Mutating a minibinder against ribosomal silencing factor RsfS

The target is RsfS from Chlamydiota: MDPIELINIIAQIIYDKKGFNILALDVKGISSITDYLIIAEGSVERHVKAISNEIIEELKKLKEMPLQVEGRVDADWIVIDYLNVMVHLFKPEMRELYALERLWSEGKIIDLKIKVENQA

The starting binder has 78 residues: SYRMRDLRTILRIIMYLLRRILEKLESQPEPSQELIRQAKEALREGTELDNDPDASIEEHEEKIEKFIDFQIYKEKVQ

Backbone model:
């Protein structure tokens, strides 16, 4: 699947599950292990885990399987590795604890095409 | 405590990221031998720390900061 299409699908799933602070980065030429990052938050461990499960289940329907999922047991920080796209899900305290976003400070922000419901 | 659990989670995730970095470095035609050495050493140290029942909070924090520094350094040499 086209990585940009995959990014928008994942971002929509995160948004629909009430994930927040959703950021997508182009890290080609910066990261040695992936081309794109999606970084987002859930409010608590159970919410982070639920978001991750929904991503995996929905993408399985599209025949997209992760290479690896790390951190699901505690769900403070979950990584879902789709090879060219890597998803990082945090609870807020974990995202701030060691300023982990420093790892991706040089990434180029991708404009996400999230469909939001309009109020009448 | 929740702090040690958080640090163990972080350690295991950075070890996964290091394994991916090492795989990529070793696949290059003329890879940086210094980056390969650093990634291998960091993985060995992380494994030892993760298996150590007496490991301290400070040991975990030091390892996490070394990983962040390694990743930032790698960005500079590209």
């Amino acid at each position: 699947m086209d990585p940009i299409e995959l990014i928008n699908i994942i971002a929509q799933i995160i948004y629909d599950k009430k994930g927040f602070n959703i950021l997508a980065l182009d890290v080609k030429g910066i990261s040695s292990i992936t081309d794109y990052l999606i970084i987002a938050e859930g409010s608590v461990e159970r919410h982070v885990k639920a978001i991750s499960n929904e991503i995996i289940e929905e993408l399985k329907k599209l025949k997209e399987m992760p290479l690896q999922v790390e951190g699901r047991v505690d769900a403070d920080w979950i990584v879902i590795d789709y090879l060219n796209v890597m998803v990082h899900l945090f609870k807020p305290e974990m995202r701030e604890l060691y300023a982990l976003e420093r790892l991706w400070s040089e990434g180029k922000i991708i404009d996400l095409k999230i469909k939001v419901e309009n109020q009448a | 405590s929740y702090r040690m659990r958080d640090l163990r989670t972080i350690l295991r995730i950075i070890m996964y990221l290091l394994r991916r970095i090492l795989e990529k470095l070793e696949s290059q035609p003329e890879p940086s031998q210094e980056l390969i050495r650093q990634a291998k050493e960091a993985l060995r140290e992380g494994t030892e720390l993760d298996n150590d029942p007496d490991a301290s909070i400070e040991e975990h924090e030091e390892k996490i900061e070394k990983f962040i520094d390694f990743q930032i350094y790698k960005e500079k040499v590209q």

The binder's first helix lies across target strands bearing Gln68, Glu70, Trp77 and Asp81, and reaches the loops around Ile33 and Asp76. Its third helix meets target Tyr98, Arg102 and Leu103. Every structure and binding outcome here is computed rather than measured. Each variant is made from the best binder so far, called the working design, and compared with it.

1. Would asparagine in place of both Asp6 and Tyr16 tighten or loosen the grip on the target? Prediction: Loosen it greatly. Tyr16 lies against target Gln68, Glu70 and Asp81 and hydrogen-bonds to Asp81. Asparagine may be too short to do this, but the variant has no reliable pose, and the two mutations cannot be separated.

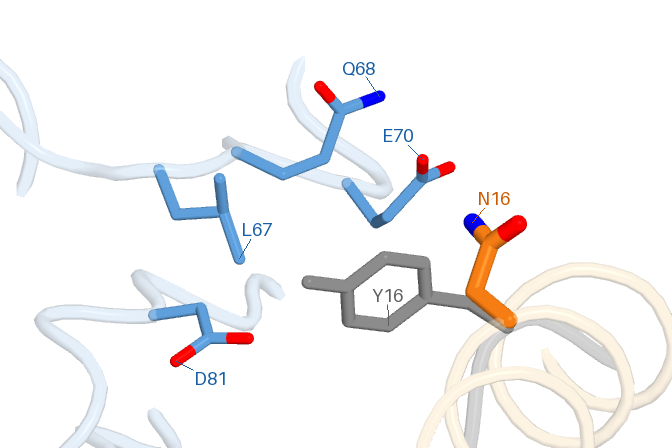
Asparagine (orange) in place of Tyr16 (gray), overlaid on the earlier pose, with target Leu67, Gln68, Glu70 and Asp81 (blue). Each close-up shows one of several predicted models, with close polar atoms joined by dashes; only those that persist from model to model count as bonds in the text.

2. Is binding increased, decreased or unchanged with leucine in place of Asp6 and tyrosine in place of Gln71? Prediction: Greatly increased. Asp6 puts a negative charge beside target Asp76, whereas leucine nestles against Asp76, Met94 and Leu97, plausibly trading repulsion for hydrophobic contact. Tyr71 keeps glutamine's contact with target Leu103 and may also contribute. This becomes the working design.

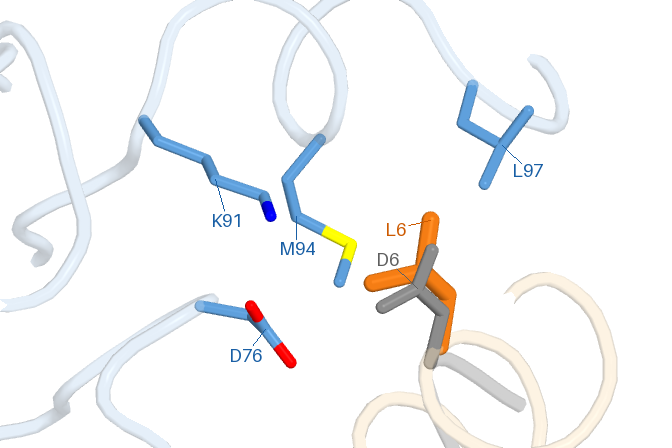
Leucine in place of Asp6, with target Asp76, Lys91, Met94 and Leu97.

3. With leucine in place of both Ile21 and Ile64, and histidine in place of Lys24, does the binder hold more tightly or more loosely? Prediction: More tightly. His24 keeps lysine's contact with target Ser32 and adds a hydrogen bond to its backbone. Leu21 touches target Ile33 more lightly than isoleucine does, and position 64 has no lasting contact either way. Binder Tyr71, Ile72 and Glu75 also gain contacts, so the credit is uncertain. All three mutations carry forward.

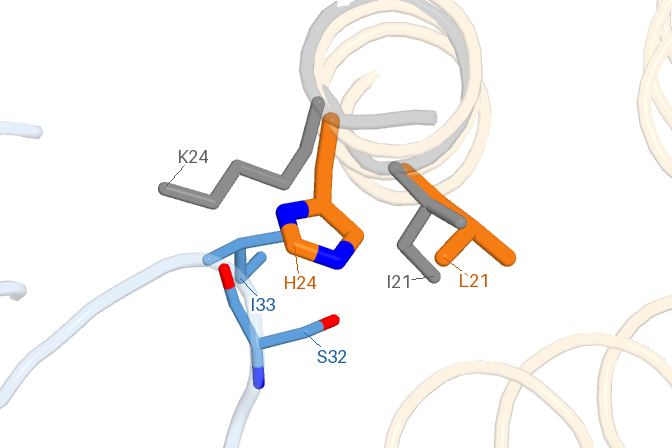
Histidine in place of Lys24 and leucine in place of Ile21, with target Ser32 and Ile33.

4. Is lysine in place of Arg20 likely to hurt the interaction? Prediction: Yes, badly. Both side chains form a salt bridge with target Asp81, but lysine loses the hydrogen bond to the target's Ile33 backbone and the contact with Leu67. Charge alone seems insufficient: arginine's broad guanidinium group can serve several partners at once.

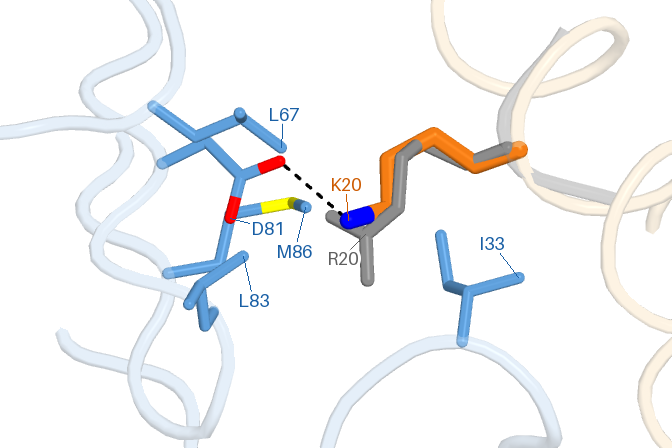
Lysine in place of Arg20, with target Ile33, Leu67, Asp81 and Met86.

5. Does affinity improve with proline in place of Arg20, lysine in place of Leu21 and tryptophan in place of Ile68? Prediction: No, it drops sharply. The binder shifts to a different pose. Trp68 engages target Leu97, Ala99, Arg102 and Leu103, where isoleucine makes only glancing contact, but positions 20 and 21 let go. Proline removes arginine's bonds and may distort the helix.

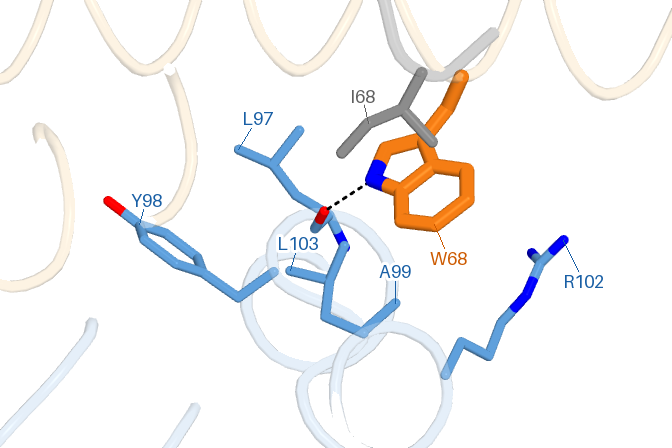
Tryptophan in place of Ile68, with the old binder overlaid on the new pose beside target Leu97, Ala99, Arg102 and Leu103.

6. Would histidine in place of Ile13 and alanine in place of Glu61 tighten or loosen the grip? Prediction: Loosen it greatly. His13 keeps the contacts with target Glu70, Trp77 and Val79 and even bonds to the Trp77 backbone, while Ala61 loses the hydrogen bond to target Tyr98. Burying a polar ring on a hydrophobic patch may cost more than its new bond repays.

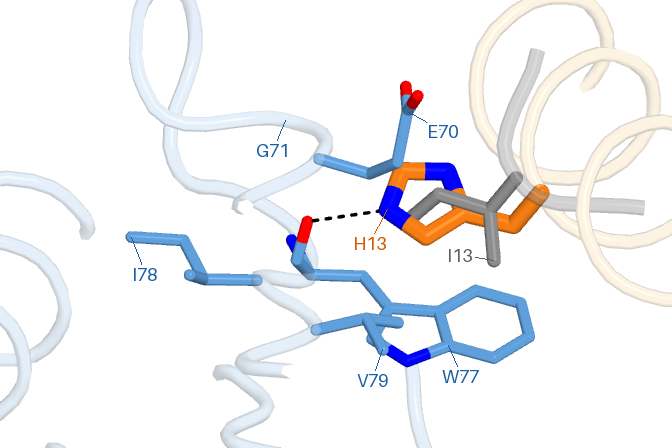
Histidine in place of Ile13, with target Glu70, Trp77 and Val79.

7. Does tyrosine in place of Leu6 increase binding, decrease it or leave it unchanged? Prediction: About unchanged. Tyrosine keeps the contacts with target Asp76 and Met94, reaches Glu93 and Leu97, and hydrogen-bonds to Lys91. Binder Tyr2 loses its own bond to that lysine, which may offset the gain. Leu6 stays.

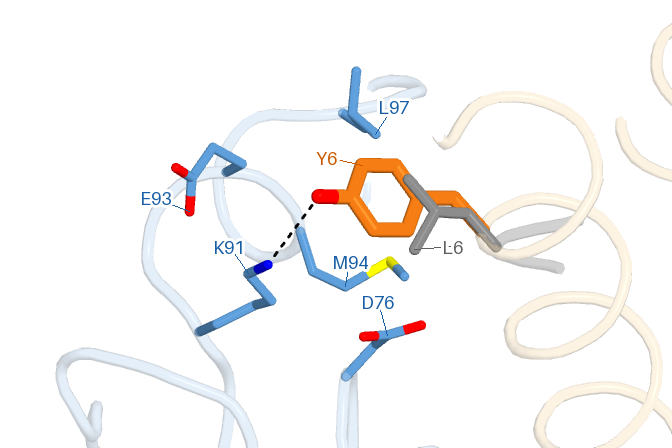
Tyrosine in place of Leu6, with target Asp76, Lys91, Glu93, Met94 and Leu97.

8. Is binding tighter or looser with valine in place of Ile14 and glutamine in place of Tyr16? Prediction: Far looser, with no dependable pose. Ile14 only grazes target Trp77 and Leu103, so the likelier cause is losing Tyr16's ring and its bond to target Asp81.

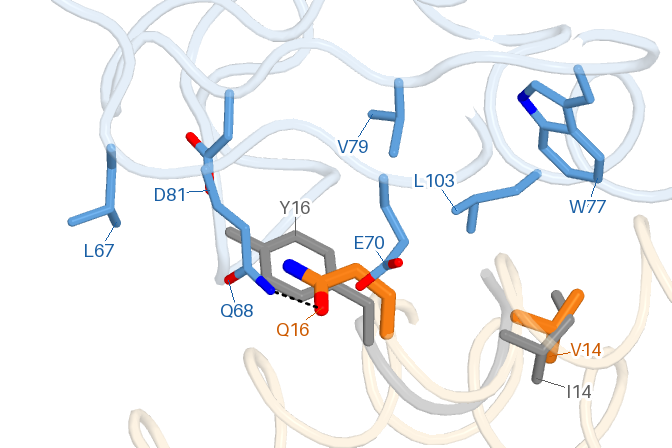
Glutamine in place of Tyr16 and valine in place of Ile14, with target Gln68, Glu70, Trp77, Asp81 and Leu103.

9. Would lysine in place of Arg12, leucine in place of Arg20 and phenylalanine in place of Ile72 hurt the interaction? Prediction: Yes, severely, and the binder cannot be placed with confidence. Arg12 has no regular partner, while Ile72 rests on target Arg102 and Leu103. Leucine cannot supply Arg20's polar bonds, a plausible cause, though the bulkier Phe72 could contribute.

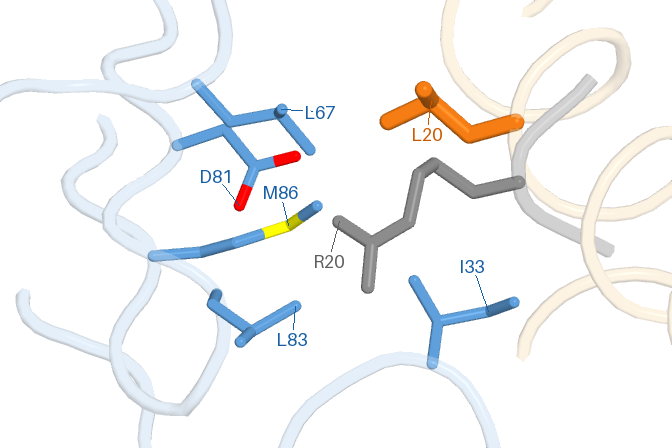
Leucine in place of Arg20, with target Ile33, Leu67 and Asp81.

10. Does glutamate in place of His24 improve affinity? Prediction: No, it falls steeply. Glutamate still touches target Ser32 but loses the hydrogen bond to its backbone. Unlike histidine, a charged glutamate side chain cannot donate such a bond, and its negative charge may suit this loop poorly.

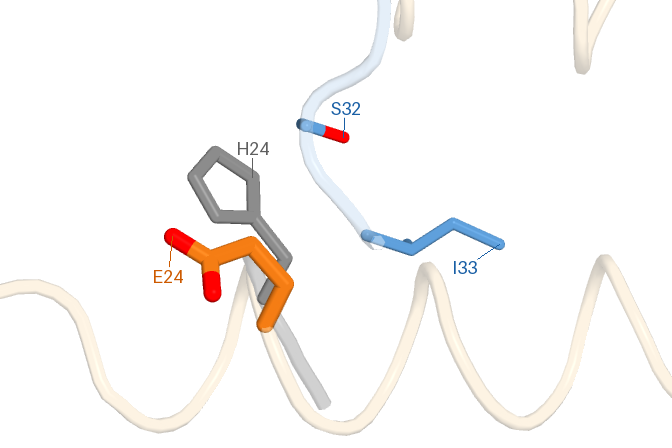
Glutamate in place of His24, with target Ser32 and Ile33.

11. Would aspartate in place of Arg3 and alanine in place of Leu17 strengthen or weaken the grip? Prediction: Weaken it greatly, leaving no trustworthy pose. Leu17 covers target Met86, so alanine probably leaves a hydrophobic gap. Arg3 merely brushes target Tyr98, although reversing its charge could matter too.

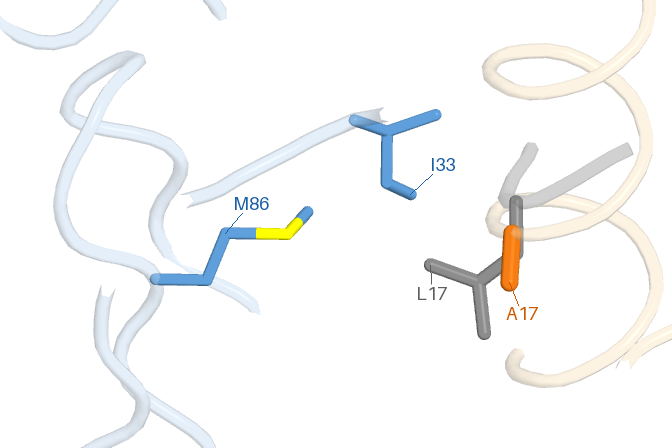
Alanine in place of Leu17, with target Ile33 and Met86.

12. Does binding rise, fall or hold with alanine in place of Arg12 and methionine in place of Glu65? Prediction: It falls a long way. Neither original residue holds the target in the working design, and of the replacements only Ala12 skims it, at Glu70. Binder Arg5 trades salt bridges with target Glu45 and Asp76 for one with Asp74, but the contacts do not clearly explain so large a loss.

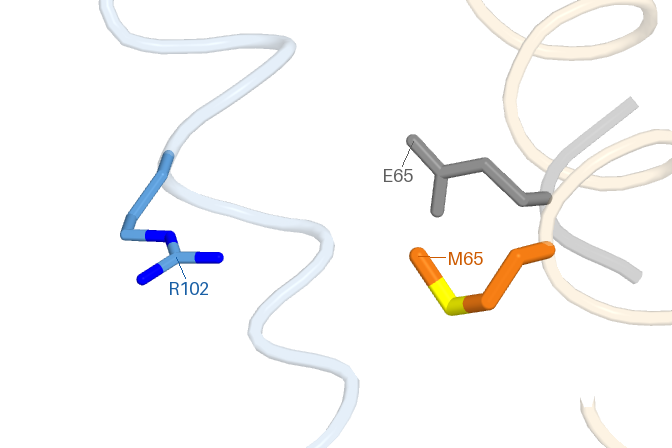
Methionine in place of Glu65, with target Arg102.

13. With glutamine in place of Tyr16 and serine in place of both Glu65 and Glu75, is the hold tighter or looser? Prediction: Far looser, and no convincing pose emerges. Glu65 has no stable contact to lose, but Tyr16 bonds to target Asp81, and Glu75 to target Ser31 and Ser32. Shortening both may weaken the attachment of both helices.

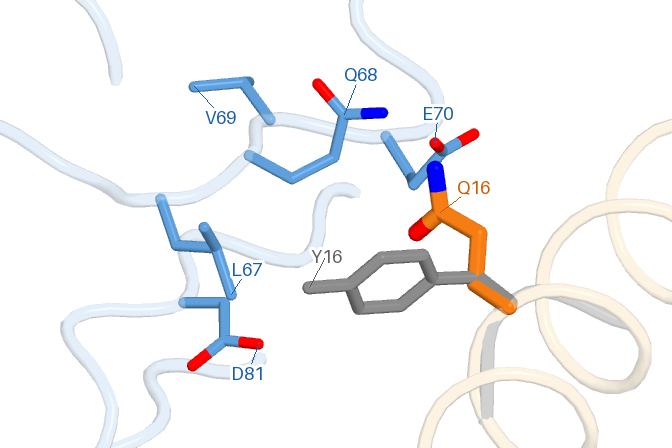
Glutamine in place of Tyr16, overlaid on the earlier pose, with target Gln68, Glu70 and Asp81.

14. Is the interaction likely to suffer with leucine in place of Tyr2, glycine in place of Leu7 and alanine in place of Ile10? Prediction: Yes, heavily. Position 2 loses its bond to target Lys91, position 7 leaves target Tyr98, and position 10 leaves target Met94. Flexible glycine may also destabilize the helix. This variant cannot show which change matters most.

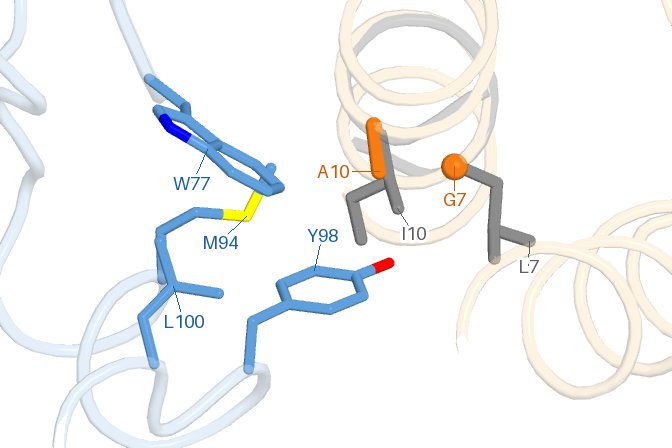
Alanine in place of Ile10 and glycine in place of Leu7, with target Trp77, Met94 and Tyr98.

15. Does affinity improve with lysine in place of Leu7, glutamine in place of Ile13 and alanine in place of Leu21? Prediction: No, it drops greatly. Lys7 loses target Tyr98, and position 21 remains a faint contact. Like histidine, Gln13 keeps isoleucine's neighbors and bonds to the backbone of target Trp77, again hinting that a polar group fits poorly here despite the extra bond.

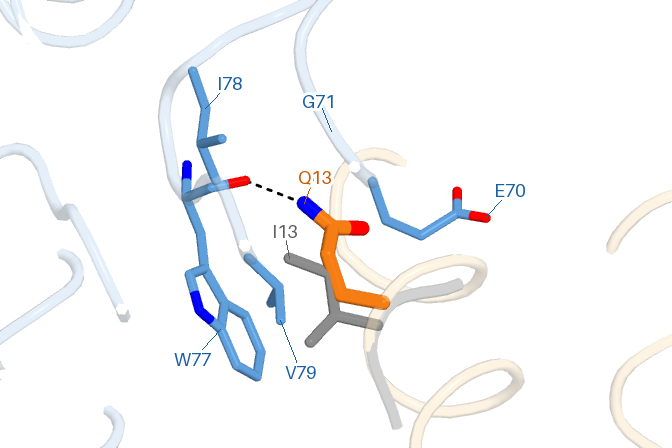
Glutamine in place of Ile13, with target Glu70, Gly71, Trp77 and Val79.

16. Would alanine in place of Lys74 tighten or loosen the grip? Prediction: Tighten it. Neither side chain touches the target consistently, so the effect is probably indirect. Binder Glu75 and Gln78 gain hydrogen bonds to target Ser32, while some nearby contacts are lost, including Glu75's bond to target Ser31. Alanine favors helices and may help this end settle. Ala74 joins the working design.

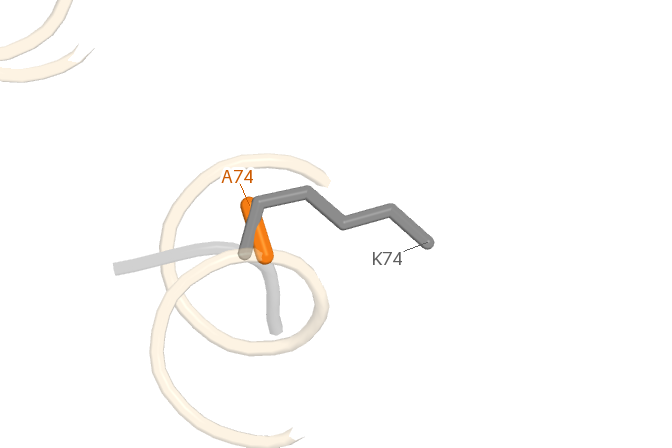
Alanine in place of Lys74, with no target residue near enough to draw.

17. Is binding increased, decreased or unchanged with valine in place of Ile13, arginine in place of Tyr16 and glutamate in place of Arg20? Prediction: Greatly decreased, with no reliable pose. Valine trims the side chain covering target Trp77 and Val79. Target Asp81 loses its tyrosine and arginine partners at their usual positions, and Glu20 would probably repel it.

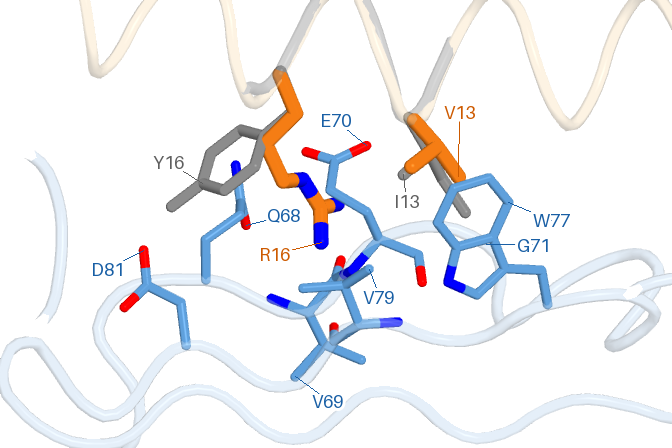
Valine in place of Ile13 and arginine in place of Tyr16, overlaid on the earlier pose, with target Glu70, Trp77, Val79 and Asp81.

18. Does methionine in place of Arg20 make binding tighter or looser? Prediction: Looser. Methionine still touches target Ile33 but gives up the bond to its backbone, the Asp81 salt bridge and the Leu67 contact. Binder Leu17 also slips off target Met86. A long nonpolar chain apparently does only part of arginine's job.

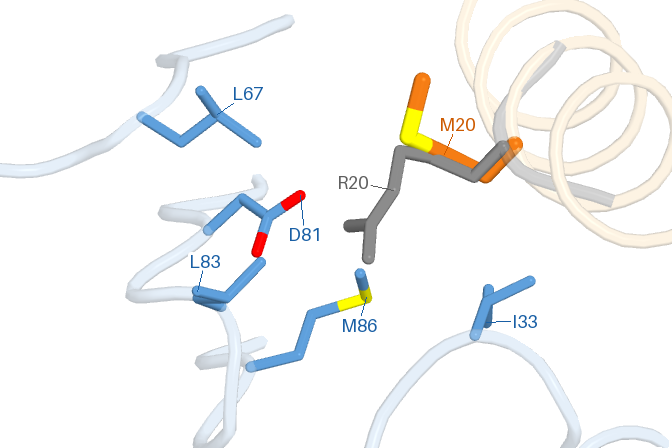
Methionine in place of Arg20, with target Ile33, Leu67, Asp81 and Met86.

19. Would lysine in place of Arg8, alanine in place of Ile10 and tyrosine in place of His60 hurt the interaction? Prediction: No, it stays about the same. Positions 8 and 60 have no lasting contact before or after. Ala10 keeps target Trp77 but loses Met94 and Tyr98, and binder Leu7 and Glu61 also release Tyr98. New contacts from binder Thr9 and Ile13 may compensate. This suggests that Ala10 alone does not explain variant 14. The working design is unchanged.

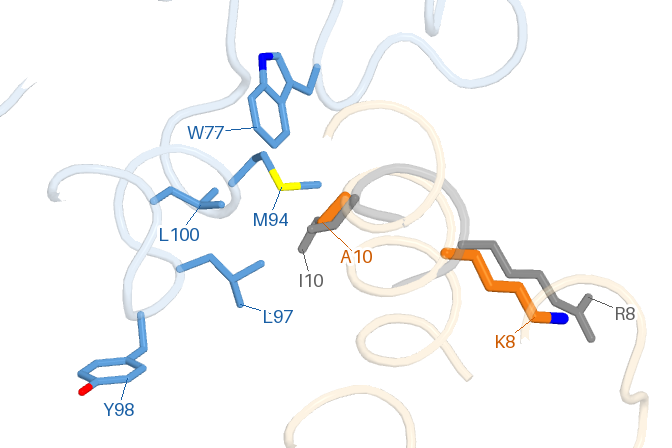
Alanine in place of Ile10 and lysine in place of Arg8, with target Trp77, Met94 and Tyr98.

The best design overall is variant 16, carrying Leu6, Leu21, His24, Leu64, Tyr71 and Ala74. Its interface is modelled with confidence, and it is predicted to bind far better than the start.

Its sequence is: SYRMRLLRTILRIIMYLLRRLLEHLESQPEPSQELIRQAKEALREGTELDNDPDASIEEHEEKLEKFIDFYIYAEKVQ

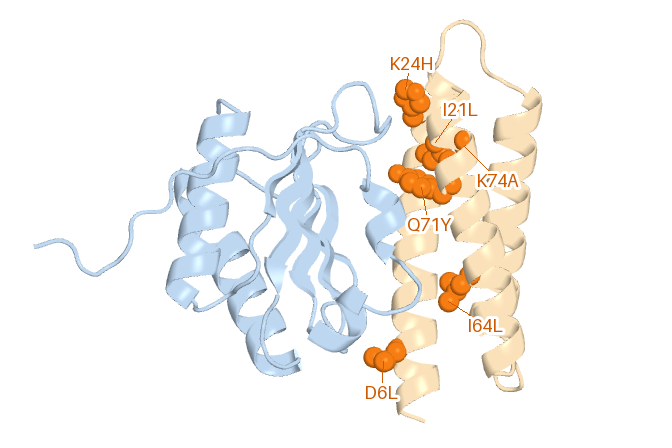
The final complex, with the target pale blue, the binder pale orange and side chains that differ from the start as orange spheres.

The predictions favor a binder anchored by the middle of its first helix. Arginine at position 20 has the clearest support: it links target Asp81 to the Ile33 backbone, and neither lysine nor methionine matches it. Histidine is preferred to glutamate at position 24, beside target Ser32. Tyr16, with its ring and hydroxyl, and the hydrophobic Ile13 and Leu17 also appear to carry the interface, though each is only changed alongside other residues.

Around that core, the predictions favor leucine or tyrosine at binder position 6, alanine over lysine at 74, and hydrogen-bonding side chains such as Glu75 and Gln78 facing target Ser32. Contacts with target Tyr98 look more negotiable. The computed results argue against acidic residues facing target Asp76 or Asp81, polar residues at binder position 13, smaller ones at 16 and 17, and proline or glycine within the first helix.